Designing a nanobody against White clover mosaic virus TGBp1

The target is the helicase C-terminal domain of TGBp1, the movement and silencing protein of White clover mosaic virus.

Target sequence: EITYRFGPNTCNLLNQAFQSNITSLVTQDNISFGSPYLVDPVGTILAFQPDTYLILCLHQAPFFKVSEVIGYQWPTVTLYLACKISEIPEEERHLLFIGLTRHTESLLILGPDAFDSSP

Starting nanobody, numbered sequentially along its chain: EVQLVESGGGLVQPGGSLRLSCAASRFISGIEYLYWVRQAPGKGLEWVSEIPLKSDTRKYPDSVKGRFTISRDNAKNTLYLQMNSLRPEDTAVYYCAALEEGEGTPPFEFKAYRGQGTLVTVSS

Predicted starting complex, target first:
């Protein structure tokens, strides 16, 4: 499957997380991981898990629900996650896919994956 | 903007009850969800209860399910948390929080608000 919507780093993340085989014809994007307690969000902020709303309330930060942004894109997106990508429950995986694909240039994932020793 | 002020905290013995109140400056159609969250000493924030403004569906984590009840009085712009069968692990600062959905054209931006908190201590 081929995409023009996002770059190879996003494709690699999606292929690993969803057992897919997507190839990008876009040459670049940036994906980074950070601690939701140490790293400030950048760009448009997205969330879909109630536990992440607590962190957003702590920061009093405006955000969008992932379920409400189908069809929208932004250059820079921050996605809050309450659990590792591999641990997202089945019933939330469609929201995970949407949240991982709203950026056109860079995606910052703030959640537990930041504590892994390798990307 | 929504301003939230909590009250009703205090010292209570294990097995006791407390009722927390949260006065909101408004309960207008823009508020989507109301929450109680808590922060125990040295711990992160934990959500304790959720109630939408537009429905009576209430949600609780297993740690408080059956003991805590969230409710609201829209005429008084007040959110409540009835806490029964209190345990020492319920000791925390309890915050009222709200998510307000923006108006205008989609997508709607949510704004998150919280109050200053009220301390609940459960100790013999």
């Amino acid at each position: 499957e081929i995409t023009y919507r996002f770059g190879p780093n996003t494709c690699n993340l999606l292929n690993q997380a969803f057992q897919s085989n997507i190839t990008s014809l876009v040459t670049q994007d940036n994906i980074s991981f950070g601690s939701p307690y140490l790293v400030d969000p950048v760009g448009t902020i997205l969330a879909f898990q109630p536990d992440t709303y607590l962190i957003l309330c702590l920061h009093q930060a405006p955000f969008f629900k992932v379920s409400e942004v189908i069809g929208y894109q932004w250059p820079t997106v921050t996605l809050y996650l309450a659990c590792k990508i591999s641990e997202i429950p089945e019933e939330e995986r469609h929201l995970l896919f949407i949240g991982l694909t709203r950026h056109t240039e860079s995606l910052l994932i703030l959640g537990p994956d930041a504590f892994d020793s390798s990307p | 903007e929504v301003q939230l002020v909590e009250s009703g905290g205090g010292l209570v013995q294990p097995g006791g009850s407390l009722r927390l109140s949260c006065a909101a400056s408004r309960f207008i159609s823009g508020i989507e969800y109301l929450y109680w969250v808590r922060q125990a000493p040295g711990k992160g924030l934990e959500w304790v209860s959720e109630i939408p403004l537009k429905s009576d569906t209430r949600k609780y984590p297993d740690s408080v399910k059956g003991r805590f009840t969230i409710s609201r009085d829209n005429a008084k712009n007040t959110l409540y948390l009835q806490m029964n069968s209190l345990r020492p692990e319920d000791t925390a600062v309890y915050y009222c929080a709200a998510l307000e959905e923006g108006e205008g054209t989609p997508p709607f931006e949510f704004k998150a608000y919280r109050g200053q908190g009220t301390l609940v201590t459960v100790s013999s």

All structures and binding effects here are computed predictions, not measurements.

1. Problem: Is Y33E/L99Y/F108I/F110Q a predicted gain, loss or wash? Solution: A loss. In the starting binder's CDR3 loop, Leu99 rests against target Tyr53 and Phe63, while Phe110 touches target Phe63, Lys65 and Glu68 and shares a backbone hydrogen bond with Phe63. The variant cannot be placed reliably, and no single mutation can be blamed.

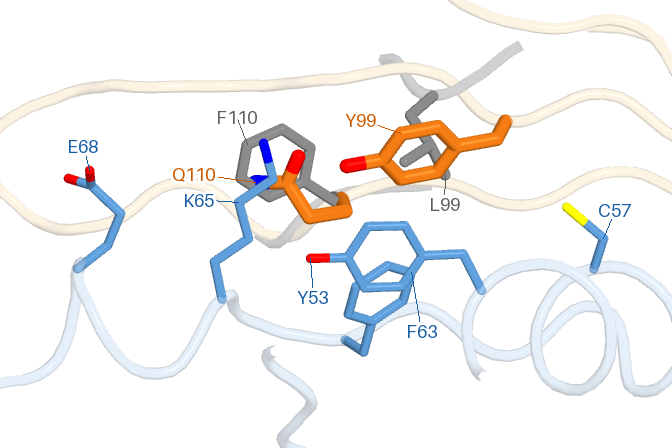
F110Q/L99Y, with old side chains gray and new ones orange, beside target Tyr53, Phe63 and Lys65 in blue. The close-ups each come from a single predicted structure, whose polar contacts are dashed; the discussion ignores those that don't recur across predictions.

2. Problem: Is the P106G/F110I/A112F variant expected to bind better or worse than the running best? Solution: Worse. Beforehand, binder Pro106 hydrogen-bonds through its backbone to target Tyr72, and binder Ala112 sits against target Cys57. Phenylalanine may be too bulky at 112, but there is no dependable pose to confirm this.

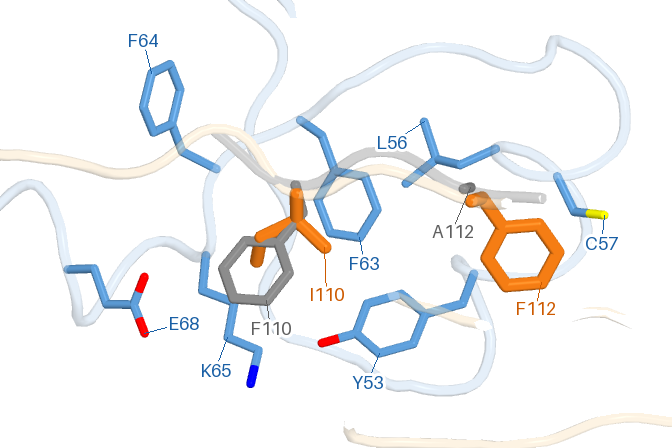
F110I/A112F with target Cys57, Phe63 and Lys65.

3. Problem: Up, down or flat: predicted binding after F110I? Solution: Up, making this the running best. Binder Ile110 keeps the backbone bond and the packing against target Phe63 and Lys65, giving up Glu68. A compact, branched side chain seems to fit better than the ring. Step 2's loss therefore involves its other mutations.

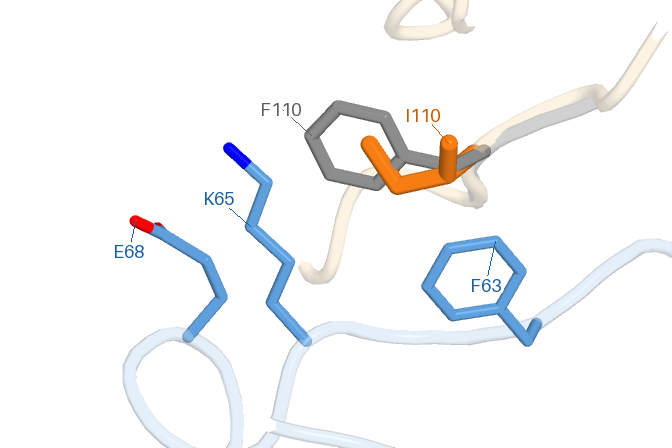
F110I with target Phe63, Lys65 and Glu68.

4. Problem: Is modelled binding worse after P106G/P107L/F108P/E109L? Solution: No, about the same, so the running best stands. Binder Gly106 loses the bond to target Tyr72, while binder Leu107 adds target Glu68 and Trp74, and binder Leu109 adds target Phe63. Extra packing may offset the missing bond.

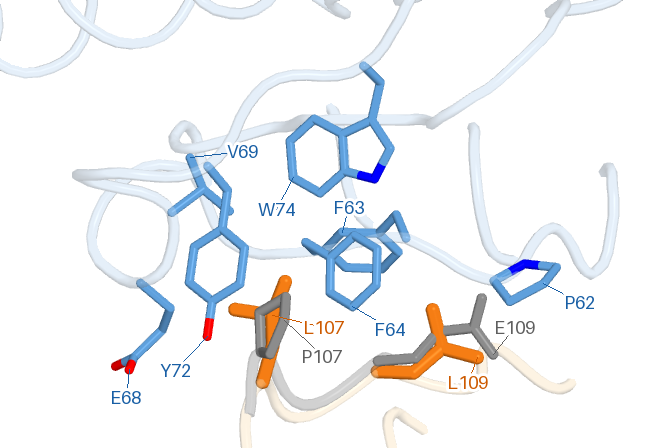
P107L/E109L with target Pro62, Phe64, Tyr72 and Trp74.

5. Problem: Is the R58T/P107L/F108P variant predicted to be a poorer binder? Solution: No, an equivalent one, and it is not kept. Binder position 58, in CDR2, makes no lasting contact either way, and 108 only grazes the target. Binder Leu107 again reaches target Glu68 and Trp74, so broader contact need not improve the prediction.

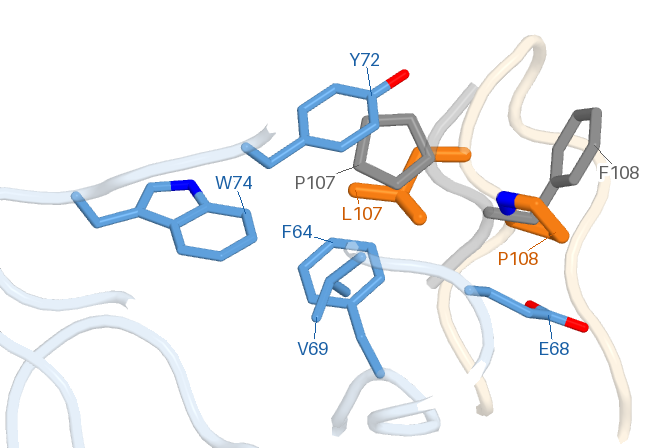
P107L/F108P with target Phe64, Glu68 and Trp74.

6. Problem: A quick check on P106W/P107W/I110L: gain, loss or wash? Solution: A large predicted loss. It replaces the binder prolines beside target Tyr72 and the isoleucine against target Phe63, and no trustworthy pose emerges. Two tryptophans may crowd or reshape the loop, though the change at 110 could also contribute.

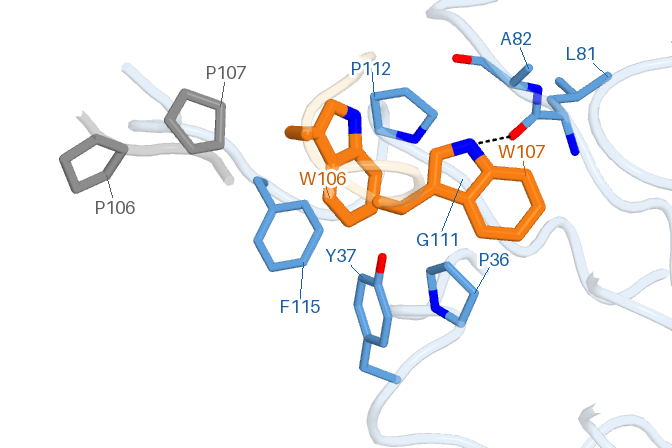
P106W/P107W with target Pro36, Tyr37 and Phe115, the old binder overlaid on the new pose.

7. Problem: Should the L99N variant be expected to bind better or worse? Solution: Neither, and leucine stays. Binder Asn99 still meets target Tyr53 and Phe63 but loses Cys57. Among other adjustments, binder framework residue Val37 picks up target Leu58. Position 99 apparently tolerates a polar side chain of similar size.

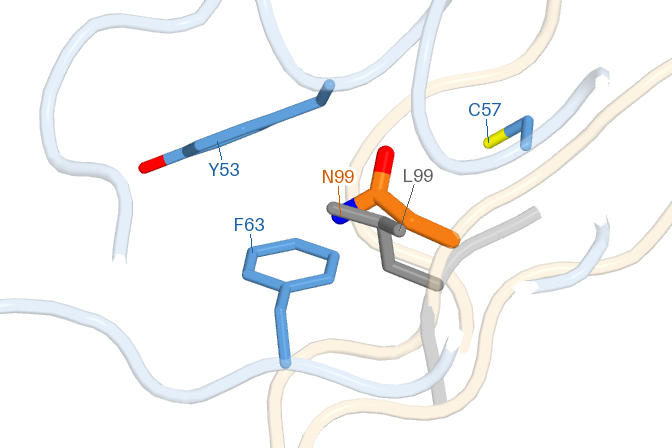
L99N with target Tyr53, Cys57 and Phe63.

8. Problem: Does computed binding go up, go down or stay flat after P107M? Solution: Sharply down. Binder Pro107 nestles against target Phe64, Val69 and Tyr72, whereas methionine finds no stable contact. The salt bridge to target Lys65 also passes from binder Glu32 to Glu101. Hydrophobicity seems insufficient here: a long, flexible chain may fit this patch poorly.

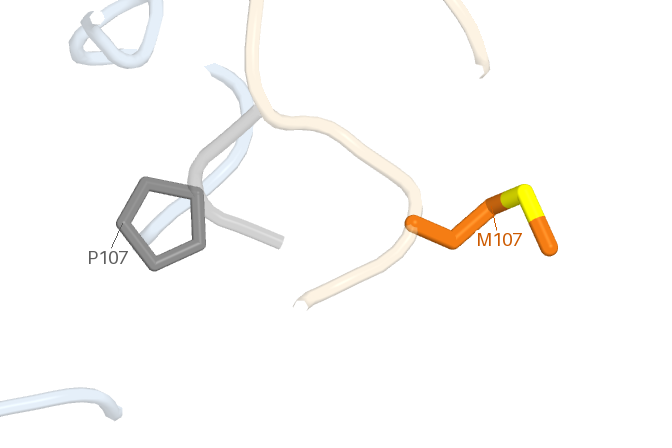
P107M, the old binder overlaid on the new pose, with no target residue near enough to draw.

9. Problem: Is predicted binding weaker after E101R/F108P/E109L/A112G? Solution: No, far stronger, and this becomes the running best. Binder Glu101 sits near the similarly negative target Glu68; arginine forms a salt bridge there instead, despite nearby target Lys65. Binder Pro108 also settles against that glutamate, Leu109 spans target Pro62, Phe63 and Phe64, and Gly112 eases off target Cys57 and Gln60. Since F108P/E109L brings no net gain within step 4, the charge reversal is a plausible cause, but no variant isolates it.

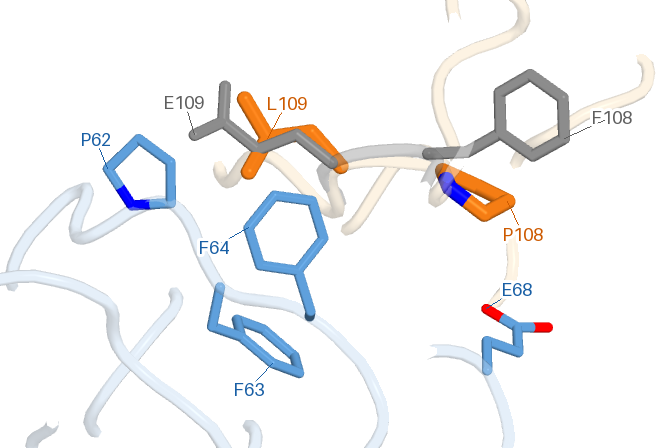
F108P/E109L with target Pro62, Phe63, Phe64 and Glu68.

10. Problem: Is the K111V variant modelled as a poorer binder? Solution: No, an equivalent one, so lysine remains. Either binder side chain only brushes target Pro62, which suggests that the charge matters little.

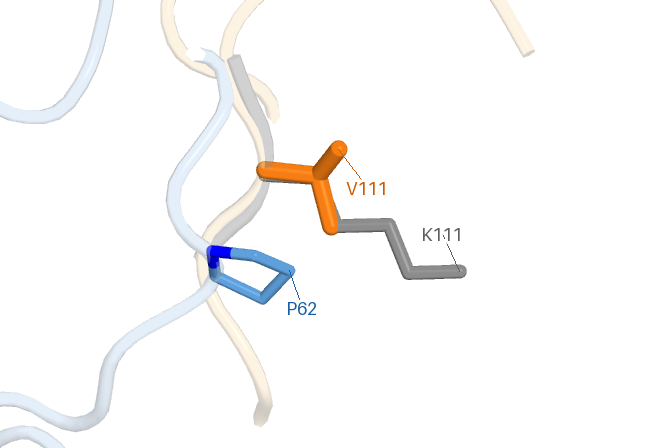
K111V with target Pro62.

11. Problem: Gain, loss or wash for A97Y? Solution: A predicted loss. At the base of CDR3, binder Ala97 lightly touches target Cys57 and Leu58. Tyrosine presses against both and Leu54, but binder Tyr35 and Val37 lose contacts with that same helix. The large ring probably displaces its neighbours' packing.

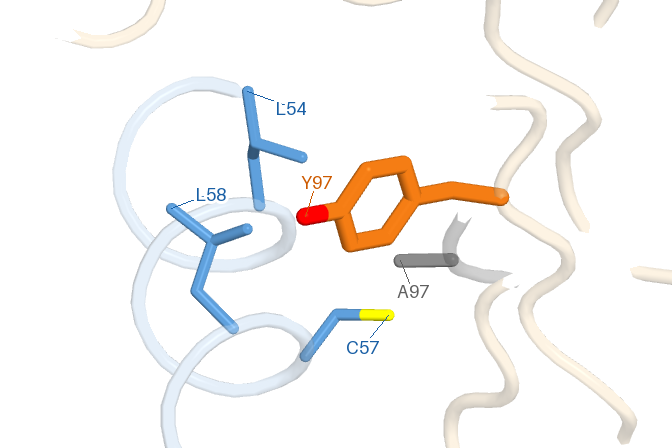
A97Y with target Leu54, Cys57 and Leu58.

12. Problem: Does the L53G/P107L/K111V variant bind better or worse in the prediction? Solution: Slightly better, and all three mutations carry forward. Binder Leu107 trades target Val69 for Trp74, and binder Val111 now lies against target Pro62, although the backbone bond to target Tyr72 goes. Binder position 53, in CDR2, has no persistent contact before or after. The small gain cannot be assigned to one mutation.

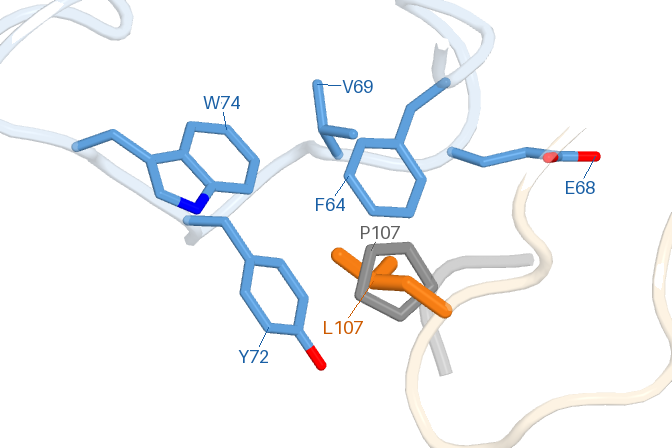
P107L with target Phe64, Val69, Tyr72 and Trp74.

13. Problem: Up, down or flat: expected binding after L107I? Solution: Far down. Binder Leu107 fits against target Phe64, Tyr72 and Trp74, but isoleucine only skims Phe64 and Glu68. The pose shifts, and binder Tyr33 and Tyr35 in CDR1 lose helix contacts. These isomers match in size, so branching next to the backbone is the likely difficulty.

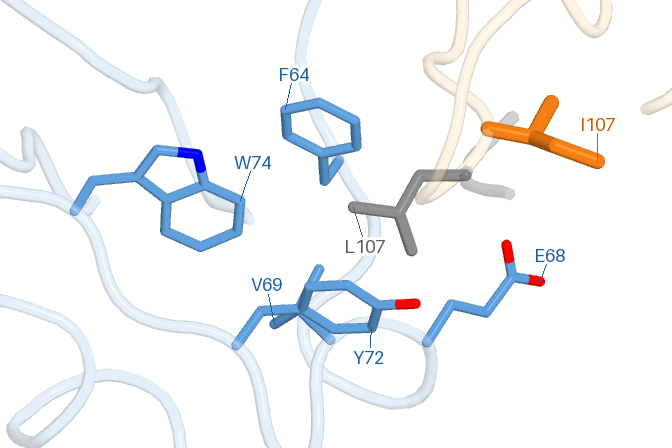
L107I with target Phe64, Glu68, Tyr72 and Trp74.

14. Problem: Is predicted binding worse after Y35F/L107Y/P108R/V111W? Solution: Yes, much worse. In the running best, Tyr35 meets target Leu54 and Cys57, Leu107 the target's aromatic patch, and Val111 target Pro62. The variant has no reliable placement, so contacts cannot explain the loss, though three enlarged CDR3 side chains could cause crowding.

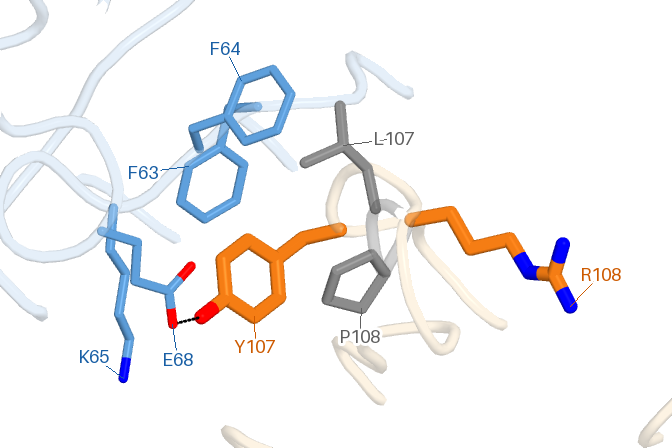
L107Y/P108R with target Phe63, Phe64, Lys65 and Glu68, the old binder overlaid on the new pose.

The overall best comes from step 12. It carries L53G/E101R/P107L/F108P/E109L/F110I/K111V/A112G and is predicted to bind far better than the start, with a confidently modelled interface.

Final sequence: EVQLVESGGGLVQPGGSLRLSCAASRFISGIEYLYWVRQAPGKGLEWVSEIPGKSDTRKYPDSVKGRFTISRDNAKNTLYLQMNSLRPEDTAVYYCAALERGEGTPLPLIVGYRGQGTLVTVSS

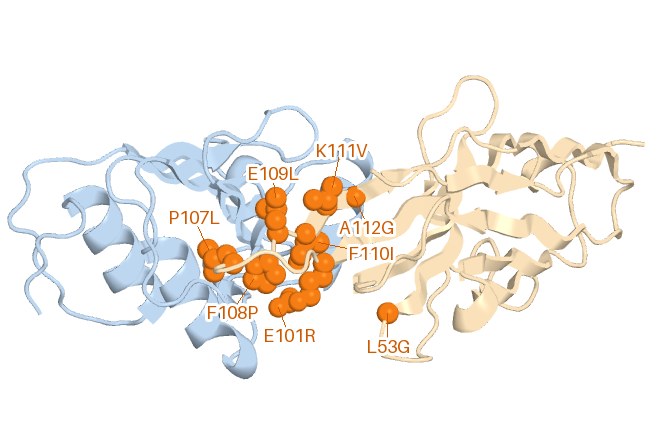
The final complex, target pale blue and binder pale orange, with side chains changed from the start as orange spheres.

Against this target, the predictions favor medium-sized hydrophobic side chains along the binder's CDR3: Leu107 against target Phe64, Tyr72 and Trp74, Leu109 across target Pro62 to Phe64, and Ile110 with its backbone bond to target Phe63. Only Ile110 shows a benefit in isolation. The favored design also pairs charges, binder Arg101 with target Glu68 and binder Glu32 with target Lys65, while binder Tyr33, Tyr35, Val37, Trp47 and Leu99 cover the target's helical surface from Pro50 to Leu58.

The predictions argue against methionine or isoleucine at binder position 107, where proline and leucine both fit, and against tyrosine at 97. Aromatic residues at binder positions 106, 107, 111 and 112 also warrant caution, although they appear only in combinations.